# Reading a minibinder interface on an Sfi1 domain

The surface in question is a stretch of helices on the Sfi1 spindle body domain-containing protein from Morchella, where aliphatic and aromatic side chains lie among charged and polar ones. The binder is a 63-residue miniprotein.

Target sequence: MSTPTSSNTPPPSSLGSPPLAPPTVPPPTPSSTPPPPTPLSTAIHNLYEAKRAHKLTTYLIAYLRAQIYYMHHLKLDLQFRYWHSVQNPERQGELQTSIDEWRVLLKEGRCFLKKAGEIKIRQWTQLERARTRVATILMKEYIFRVAEMYLALIKSRRGG

Starting binder: MDDEYDERRKFFREFFRAFFRLLLNGKLNDVRFVRTKDGHLIFVLPDGSVIPISPGFRFVVIR

Nothing here is measured in a laboratory: every structure and every effect is computed. Each variant is compared with the working design, the best so far. Changed residues always belong to the binder, and their contact partners to the target.

## Phe15→Asn, Leu24→Glu, Ile53→Leu

The starting binder has no reliable modelled pose, so its contacts are unknown. What happens when two hydrophobic positions in its first helix turn polar and a loop isoleucine becomes leucine?

Result: Predicted affinity rises, and this becomes the working design. Asn15 hydrogen-bonds to target Tyr63, Leu53 meets the same tyrosine through packing and a backbone hydrogen bond, and Glu24 grazes Ile119. The two contacts with Tyr63 may help settle the pose.

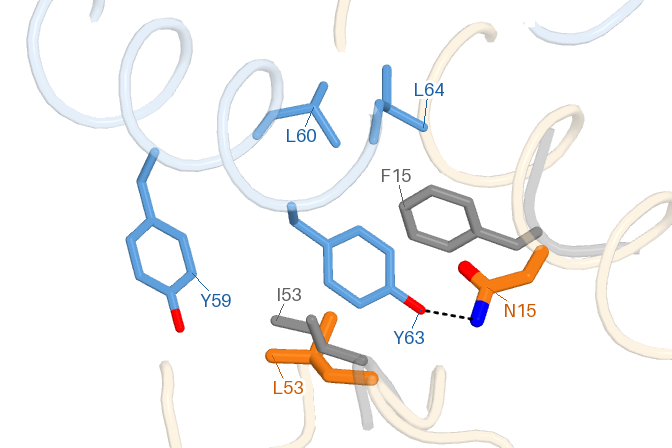
Ile53→Leu and Phe15→Asn near target Leu60 and Tyr63, with old side chains gray, new ones orange and target residues blue. Only one of the repeated predictions is pictured each time, with dashes for its possible hydrogen bonds; only those that persist from model to model count as bonds in the text.

## Arg17→Tyr, Leu23→Phe, Leu53→Gly

Binder Arg17 forms a salt bridge with Glu108 and rests on Phe112. Leu23 sits against Thr57, Leu60, Ala116 and Ile119, and Leu53 against Tyr63. How do two aromatic rings and a glycine fare here?

Result: The variant underperforms in silico and is dropped. No dependable pose remains, so the cause is uncertain: the lost charge, extra bulk or missing leucine could each contribute.

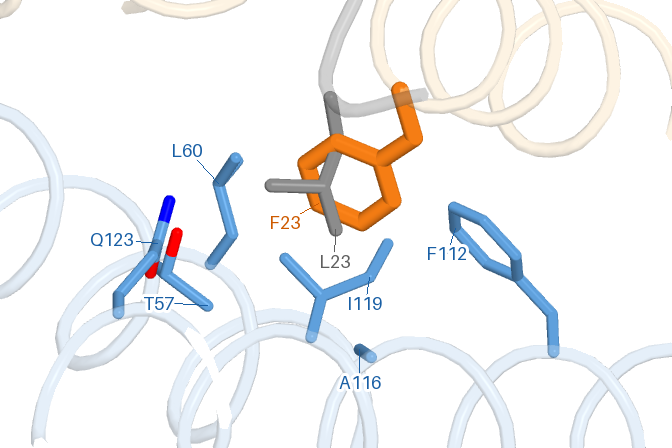
Leu23→Phe among target Thr57, Leu60, Ala116 and Ile119.

## Asn29→Gly

Asn29, in a binder loop, hydrogen-bonds to Glu49 and to the backbones of Glu49 and Ala53, packs against Arg52 and Ala53, and makes a backbone bond to Arg52. What does removing its side chain do?

Result: The change is computed to be unfavorable, so Asn29 stays. Glycine keeps only the backbone bond, and packing shifts along the binder's helix. In this setting, the new contacts apparently fail to repay those lost.

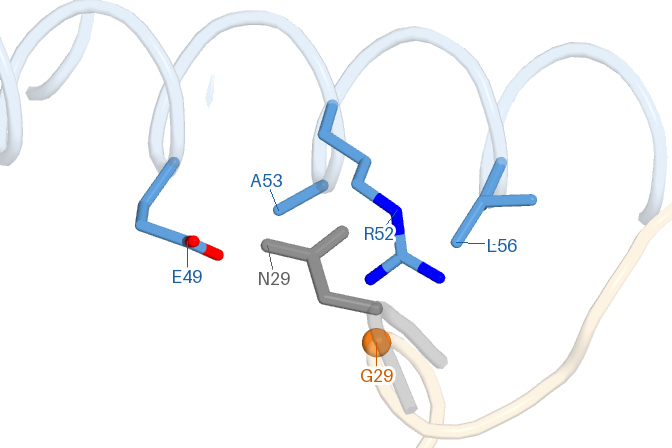
Asn29→Gly beside target Glu49, Arg52 and Ala53.

## Glu4→Phe, Phe19→Ile, Val31→Thr, Ser54→Thr

In the helix, Glu4 has no consistent partner and Phe19 lies on Leu60 and Tyr63. In the loops, Val31 bonds to Arg52 through its backbone and Ser54 brushes Tyr63. What follows from replacing all four?

Result: The set is predicted to improve binding and is carried forward. Phe4 reaches Leu74, Ile19 retains Leu60, and both threonines keep their predecessors' contacts. Binder Tyr5 also gains a hydrogen bond to Arg81. Better coverage around Leu74 is a plausible, unisolated cause.

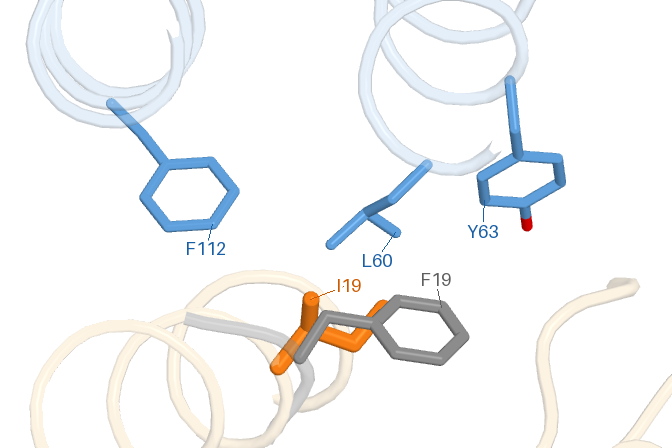
Phe19→Ile near target Leu60, Tyr63 and Phe112.

## Leu23→Gln, Asn29→Asp, Thr54→Ala

Leu23 occupies its largely hydrophobic patch, Asn29 holds its hydrogen bonds around Glu49, and Thr54 skims Tyr63. How do an amide, an acid and a methyl group compare?

Result: Predicted affinity falls, and the working design stands. Gln23 touches only Ile119, Asp29 keeps only the backbone bond to Arg52, and Ala54 meets Tyr70. Glutamine probably suits the patch poorly, while aspartate lacks an amide donor and brings negative charge near Glu49.

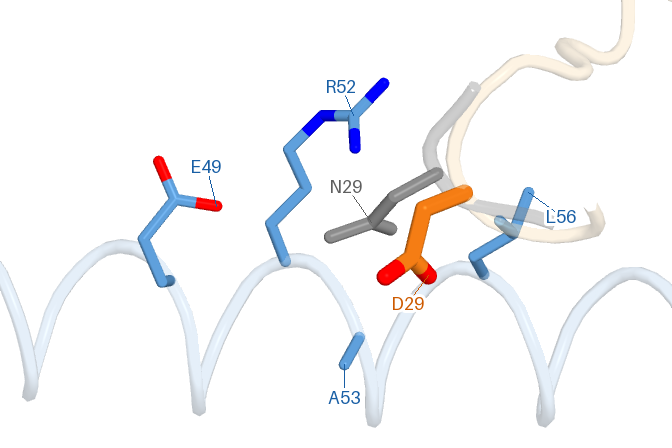
Asn29→Asp beside target Glu49, Arg52 and Ala53.

## Phe4→Tyr, Tyr5→Phe, Arg8→Lys

All three helix residues touch Leu74. Tyr5 also lies against Leu78 and Arg81 and hydrogen-bonds to Asp77 and Arg81; Arg8 contacts Trp102 and hydrogen-bonds to Tyr70. How much do the polar tips matter?

Result: Predicted binding is essentially unchanged, and the variant is not adopted. Tyr4 only grazes Tyr70 and Leu74. Phe5 and Lys8 lose the hydrogen bonds but preserve the packing, which suggests that packing matters more here.

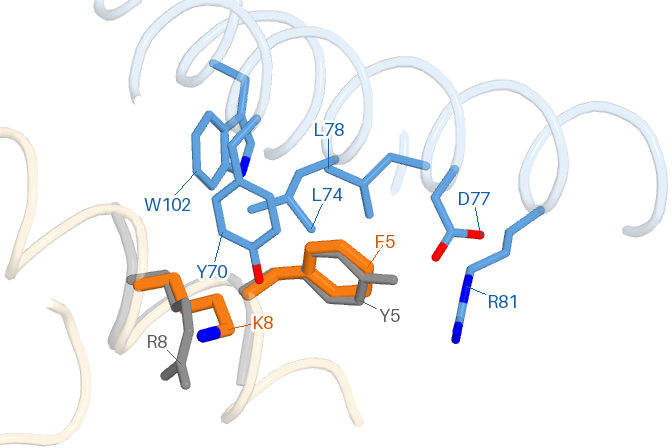
Tyr5→Phe and Arg8→Lys near target Tyr70, Leu74, Asp77, Arg81 and Trp102.

## Arg8→Lys

Arg8 still bonds to Tyr70 and lies along Leu74 and Trp102. What does lysine do alone?

Result: It scores level with the working design, which keeps arginine. Lys8 covers Leu74 and Trp102 without bonding to Tyr70, so that bond seems dispensable.

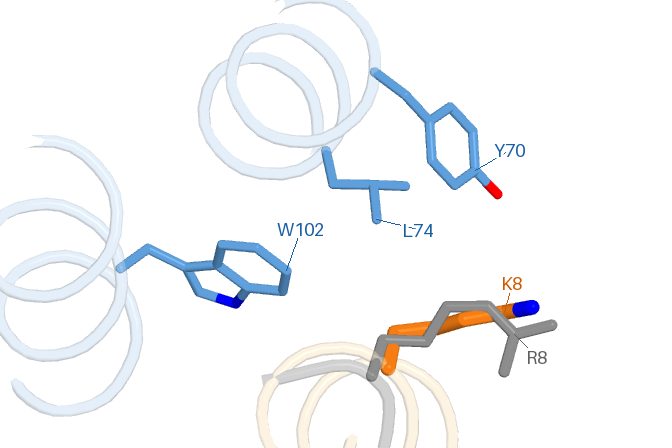
Arg8→Lys among target Tyr70, Leu74 and Trp102.

## Met1→Lys, Phe12→Leu, Asn15→Ile, Phe16→Val

Terminal Met1 brushes Arg91, and Asn15 now only brushes Tyr63. In mid-helix, Phe12 contacts Gln67, Tyr70, Met71 and Trp102, while Phe16 contacts Leu64, Gln67, Ile68, Met71 and Gly109. Does this stretch need its rings?

Result: The combination is computed to be neutral and is set aside. Leu12 keeps the same partners, and Val16 reaches Leu64, Met71 and Phe112. Lys1 pairs with Glu94, and Ile15 leans on Tyr63. Smaller hydrophobic residues appear adequate, although the added contacts could mask a cost.

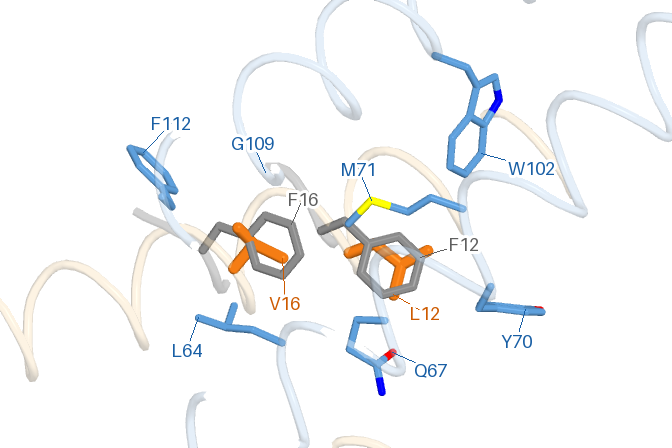
Phe12→Leu and Phe16→Val near target Leu64, Gln67, Met71 and Trp102.

## Tyr5→His, Arg8→Met, Asn15→Ser, Leu28→Phe

Tyr5 and Arg8 combine hydrogen bonds with packing around Leu74, Asn15 skims Tyr63, and loop residue Leu28 rests on Leu56. Can other side chains fill these roles?

Result: Predicted affinity holds steady, so the working design stays. His5 covers Leu74 and Leu78 and bonds to Trp102, Met8 covers Leu74 and Trp102, Ser15 bonds to Gln67, and Phe28 adds Ala53. Position 8 seems to need a long side chain more than a positive charge.

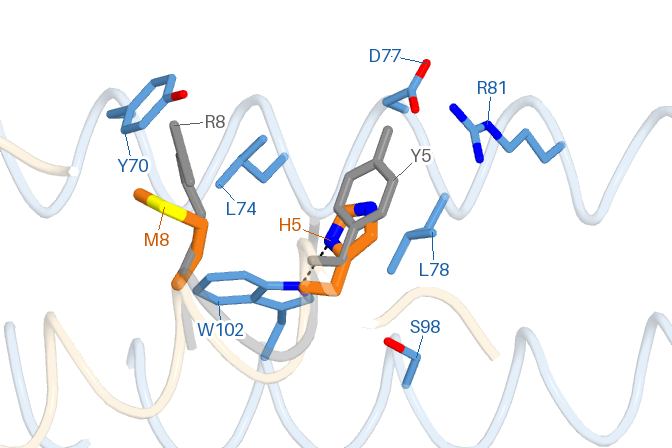
Tyr5→His and Arg8→Met near target Leu74, Leu78 and Trp102.

## Arg9→Lys, Phe20→Ala, Phe43→Leu

Arg9 forms a salt bridge with Glu101 and touches Trp102 and Leu105. Phe20, further along the helix, lies on Phe112 and Lys115. Phe43, in the second strand, has no stable partner. What comes of trimming all three?

Result: The variant outperforms the working design in silico and replaces it. Lys9 keeps the salt bridge and Trp102, Ala20 keeps Phe112, and Leu43 just reaches Leu60. Binder Ile19 gains Tyr63 and Leu64, so reduced bulk may let the helix seat better.

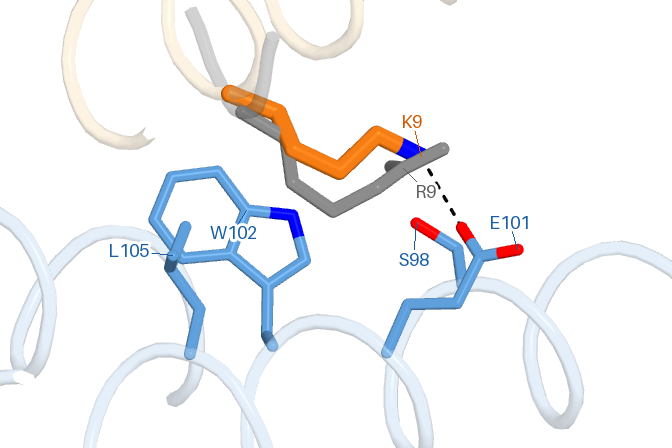
Arg9→Lys near target Glu101, Trp102 and Leu105.

## Asn29→Gly

Asn29 still contacts Glu49, Arg52 and Ala53, but the binder around it has changed since glycine was first tried. What does the same change do now?

Result: This time it is computed to be favorable, and Gly29 is kept. Again glycine holds only the backbone bond to Arg52, but now binder Asp30 forms a salt bridge with Arg52 and Thr31 settles on Leu56. A more flexible loop may allow this rearrangement; a change's value can depend on the surrounding sequence.

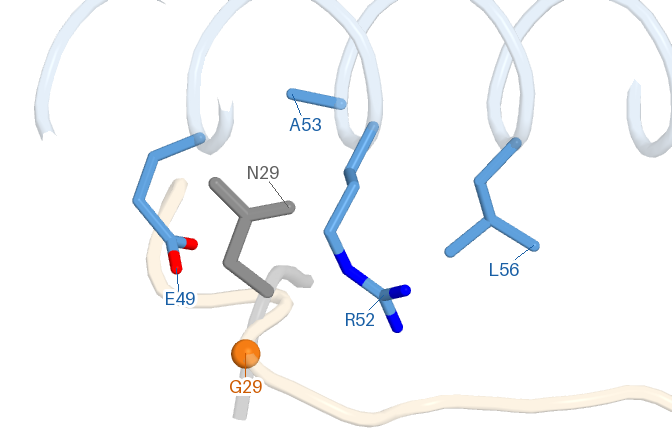
Asn29→Gly near target Glu49, Arg52, Ala53 and Leu56.

## Asp2→Leu, Arg8→Glu, Lys9→Ala, Glu24→Arg

Asp2 and Lys9 form salt bridges with Arg91 and Glu101, respectively. Arg8 contacts Tyr70, Leu74 and Trp102, and Glu24 grazes Ile119. How does the helix respond to redistributed charges?

Result: The set is predicted to impair binding and is discarded. Glu8 keeps arginine's partners, Leu2 touches Glu94, Ala9 touches Trp102, and Arg24 finds no lasting contact. Both salt bridges vanish and binder Asp6 lies near the like-charged Glu101, making poorer charge matching a likely cause.

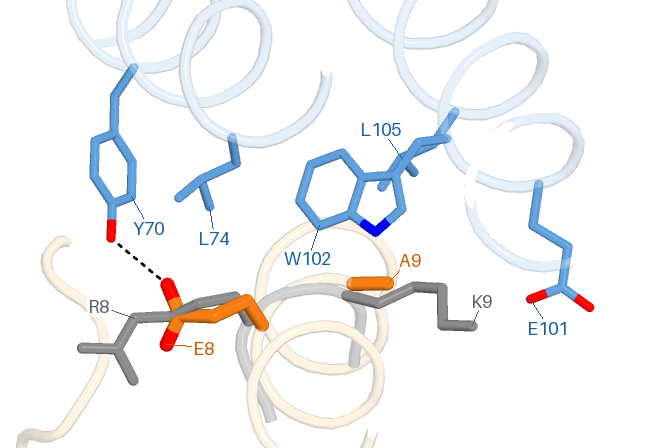
Arg8→Glu and Lys9→Ala near target Tyr70, Glu101 and Trp102.

## Tyr5→Asn, Thr31→Glu, Phe33→Tyr, Leu43→Val

Tyr5 lies against Leu74, Asp77 and Leu78, and Thr31 against Leu56. In the strands, Phe33 contacts Leu56, Tyr59 and Leu60, and Leu43 contacts Leu60. What do smaller or more polar replacements bring?

Result: Predicted affinity falls sharply, and none is kept. There is no trustworthy pose to inspect. Weakening hydrophobic contact at two separate leucine patches could explain it, but no single change can be blamed.

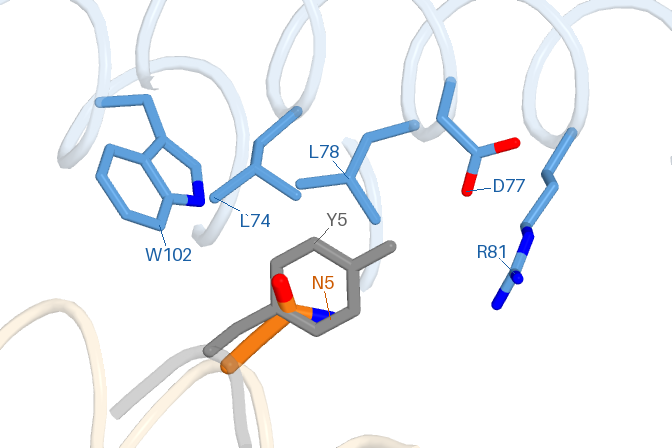
Tyr5→Asn near target Leu74, Asp77 and Leu78.

## Phe16→Asn, Leu28→Asn, Thr31→Val

Phe16 now contacts Leu64 and Gln67, Leu28 contacts Ala53 and Leu56, and Thr31 shares Leu56. How do two amides and a valine perform?

Result: The variant scores far below the working design and is rejected. Asn16 bonds to Gln67 and Glu108 and touches Phe112, but leaves Leu64. Asn28 only brushes Ala53 and Gln123, while Val31 keeps Leu56. The new hydrogen bonds probably cannot replace hydrophobic packing.

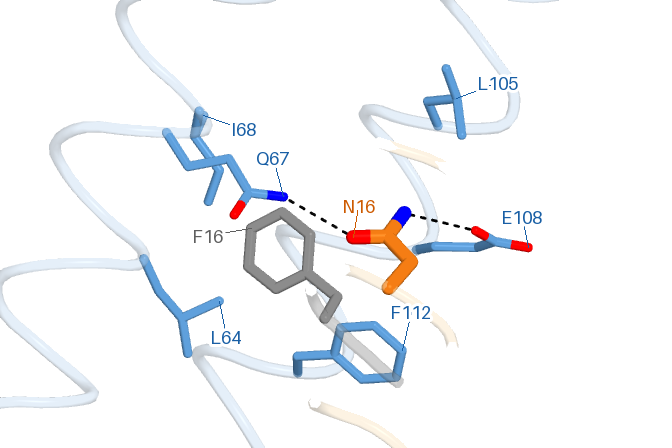
Phe16→Asn among target Leu64, Gln67, Glu108 and Phe112.

## Phe16→Gln, Leu22→Phe, Leu23→Phe

Phe16 rests on Leu64 and Gln67, Leu22 skims Leu60, and Leu23 contacts Thr57, Leu60 and Phe112. What if the helix loses one ring and gains two further along?

Result: The combination is computed to be unfavorable and is left behind. Phe22 covers Leu56 and Leu60, and Phe23 adds Ala116 and Ile119, while Gln16 only hydrogen-bonds to Gln67. A polar residue at 16 is again suspect, though the rings may also crowd the interface.

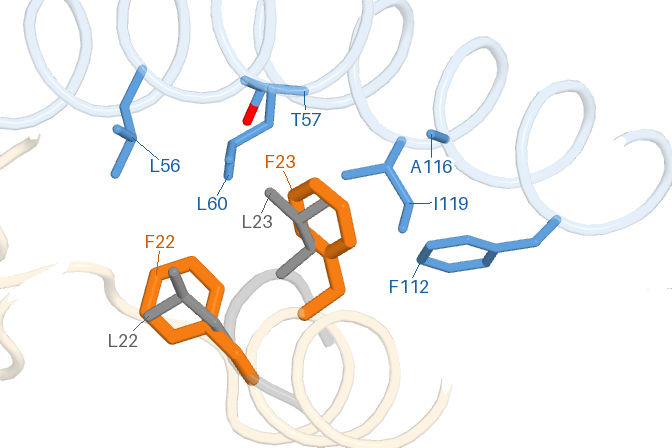
Leu23→Phe and Leu22→Phe near target Leu56, Leu60, Phe112 and Ile119.

## Leu28→Ala, Asp30→Lys

In the loop, Leu28 contacts Ala53 and Leu56, and Asp30 forms its salt bridge with Arg52. What follows from shrinking one and reversing the other's charge?

Result: Predicted affinity rises, and both changes are kept. Ala28 retains Ala53, Lys30 lies against Glu49, and binder Thr31 regains its backbone bond to Arg52. Lysine may suit the acidic neighbor, but no salt bridge appears, and the contacts do not fully explain the gain.

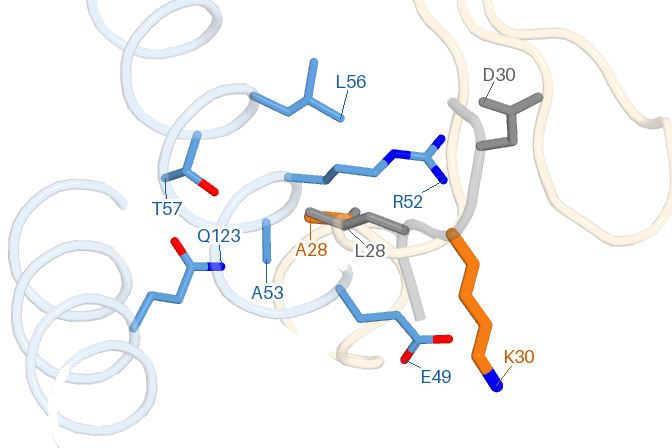
Leu28→Ala and Asp30→Lys near target Glu49, Arg52, Ala53 and Leu56.

## What this target wants

The variant just described is the best overall, scoring far above the start in silico with a confidently modelled interface.

Final binder: MDDFYDERKKFFRENFRAIARLLENGKAGKTRFVRTKDGHLILVLPDGSVIPLTPGFRFVVIR

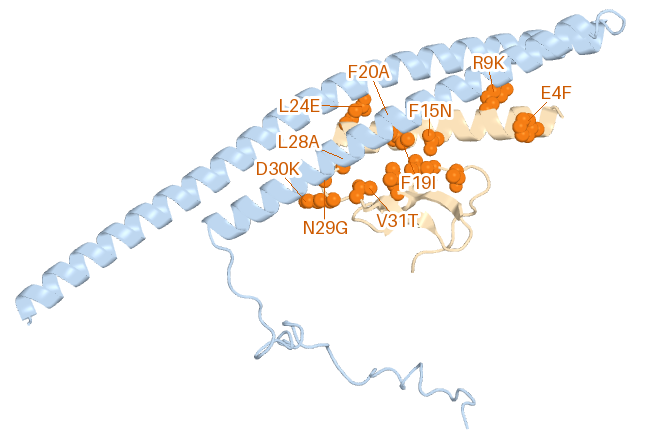
The final complex, with the target pale blue, the binder pale orange and side chains that differ from the start as orange spheres.

The predictions favor a binder helix with a hydrophobic face: Phe12, Phe16, Ile19, Ala20 and Leu23 cover target Leu60, Tyr63, Leu64, Met71, Trp102 and Phe112. Smaller hydrophobic residues seem acceptable at 12 and 16. Near target Leu74, a ring suits binder position 5 and a long side chain suits position 8, with their particular hydrogen bonds apparently optional.

At the edges, the predictions favor an acid at binder position 2 for target Arg91 and a base at 9 for target Glu101. Binder Asn15 and Leu53 hold target Tyr63, and Leu43 meets target Leu60. Near target Glu49 and Arg52, the preferred loop has Ala28, Gly29, Lys30 and Thr31, although glycine helps only in the later setting.

They argue against polar residues at binder position 16, glutamine or phenylalanine at 23, and removing both helix salt bridges. Each of those warnings comes from variants with several changes, so each remains an inference.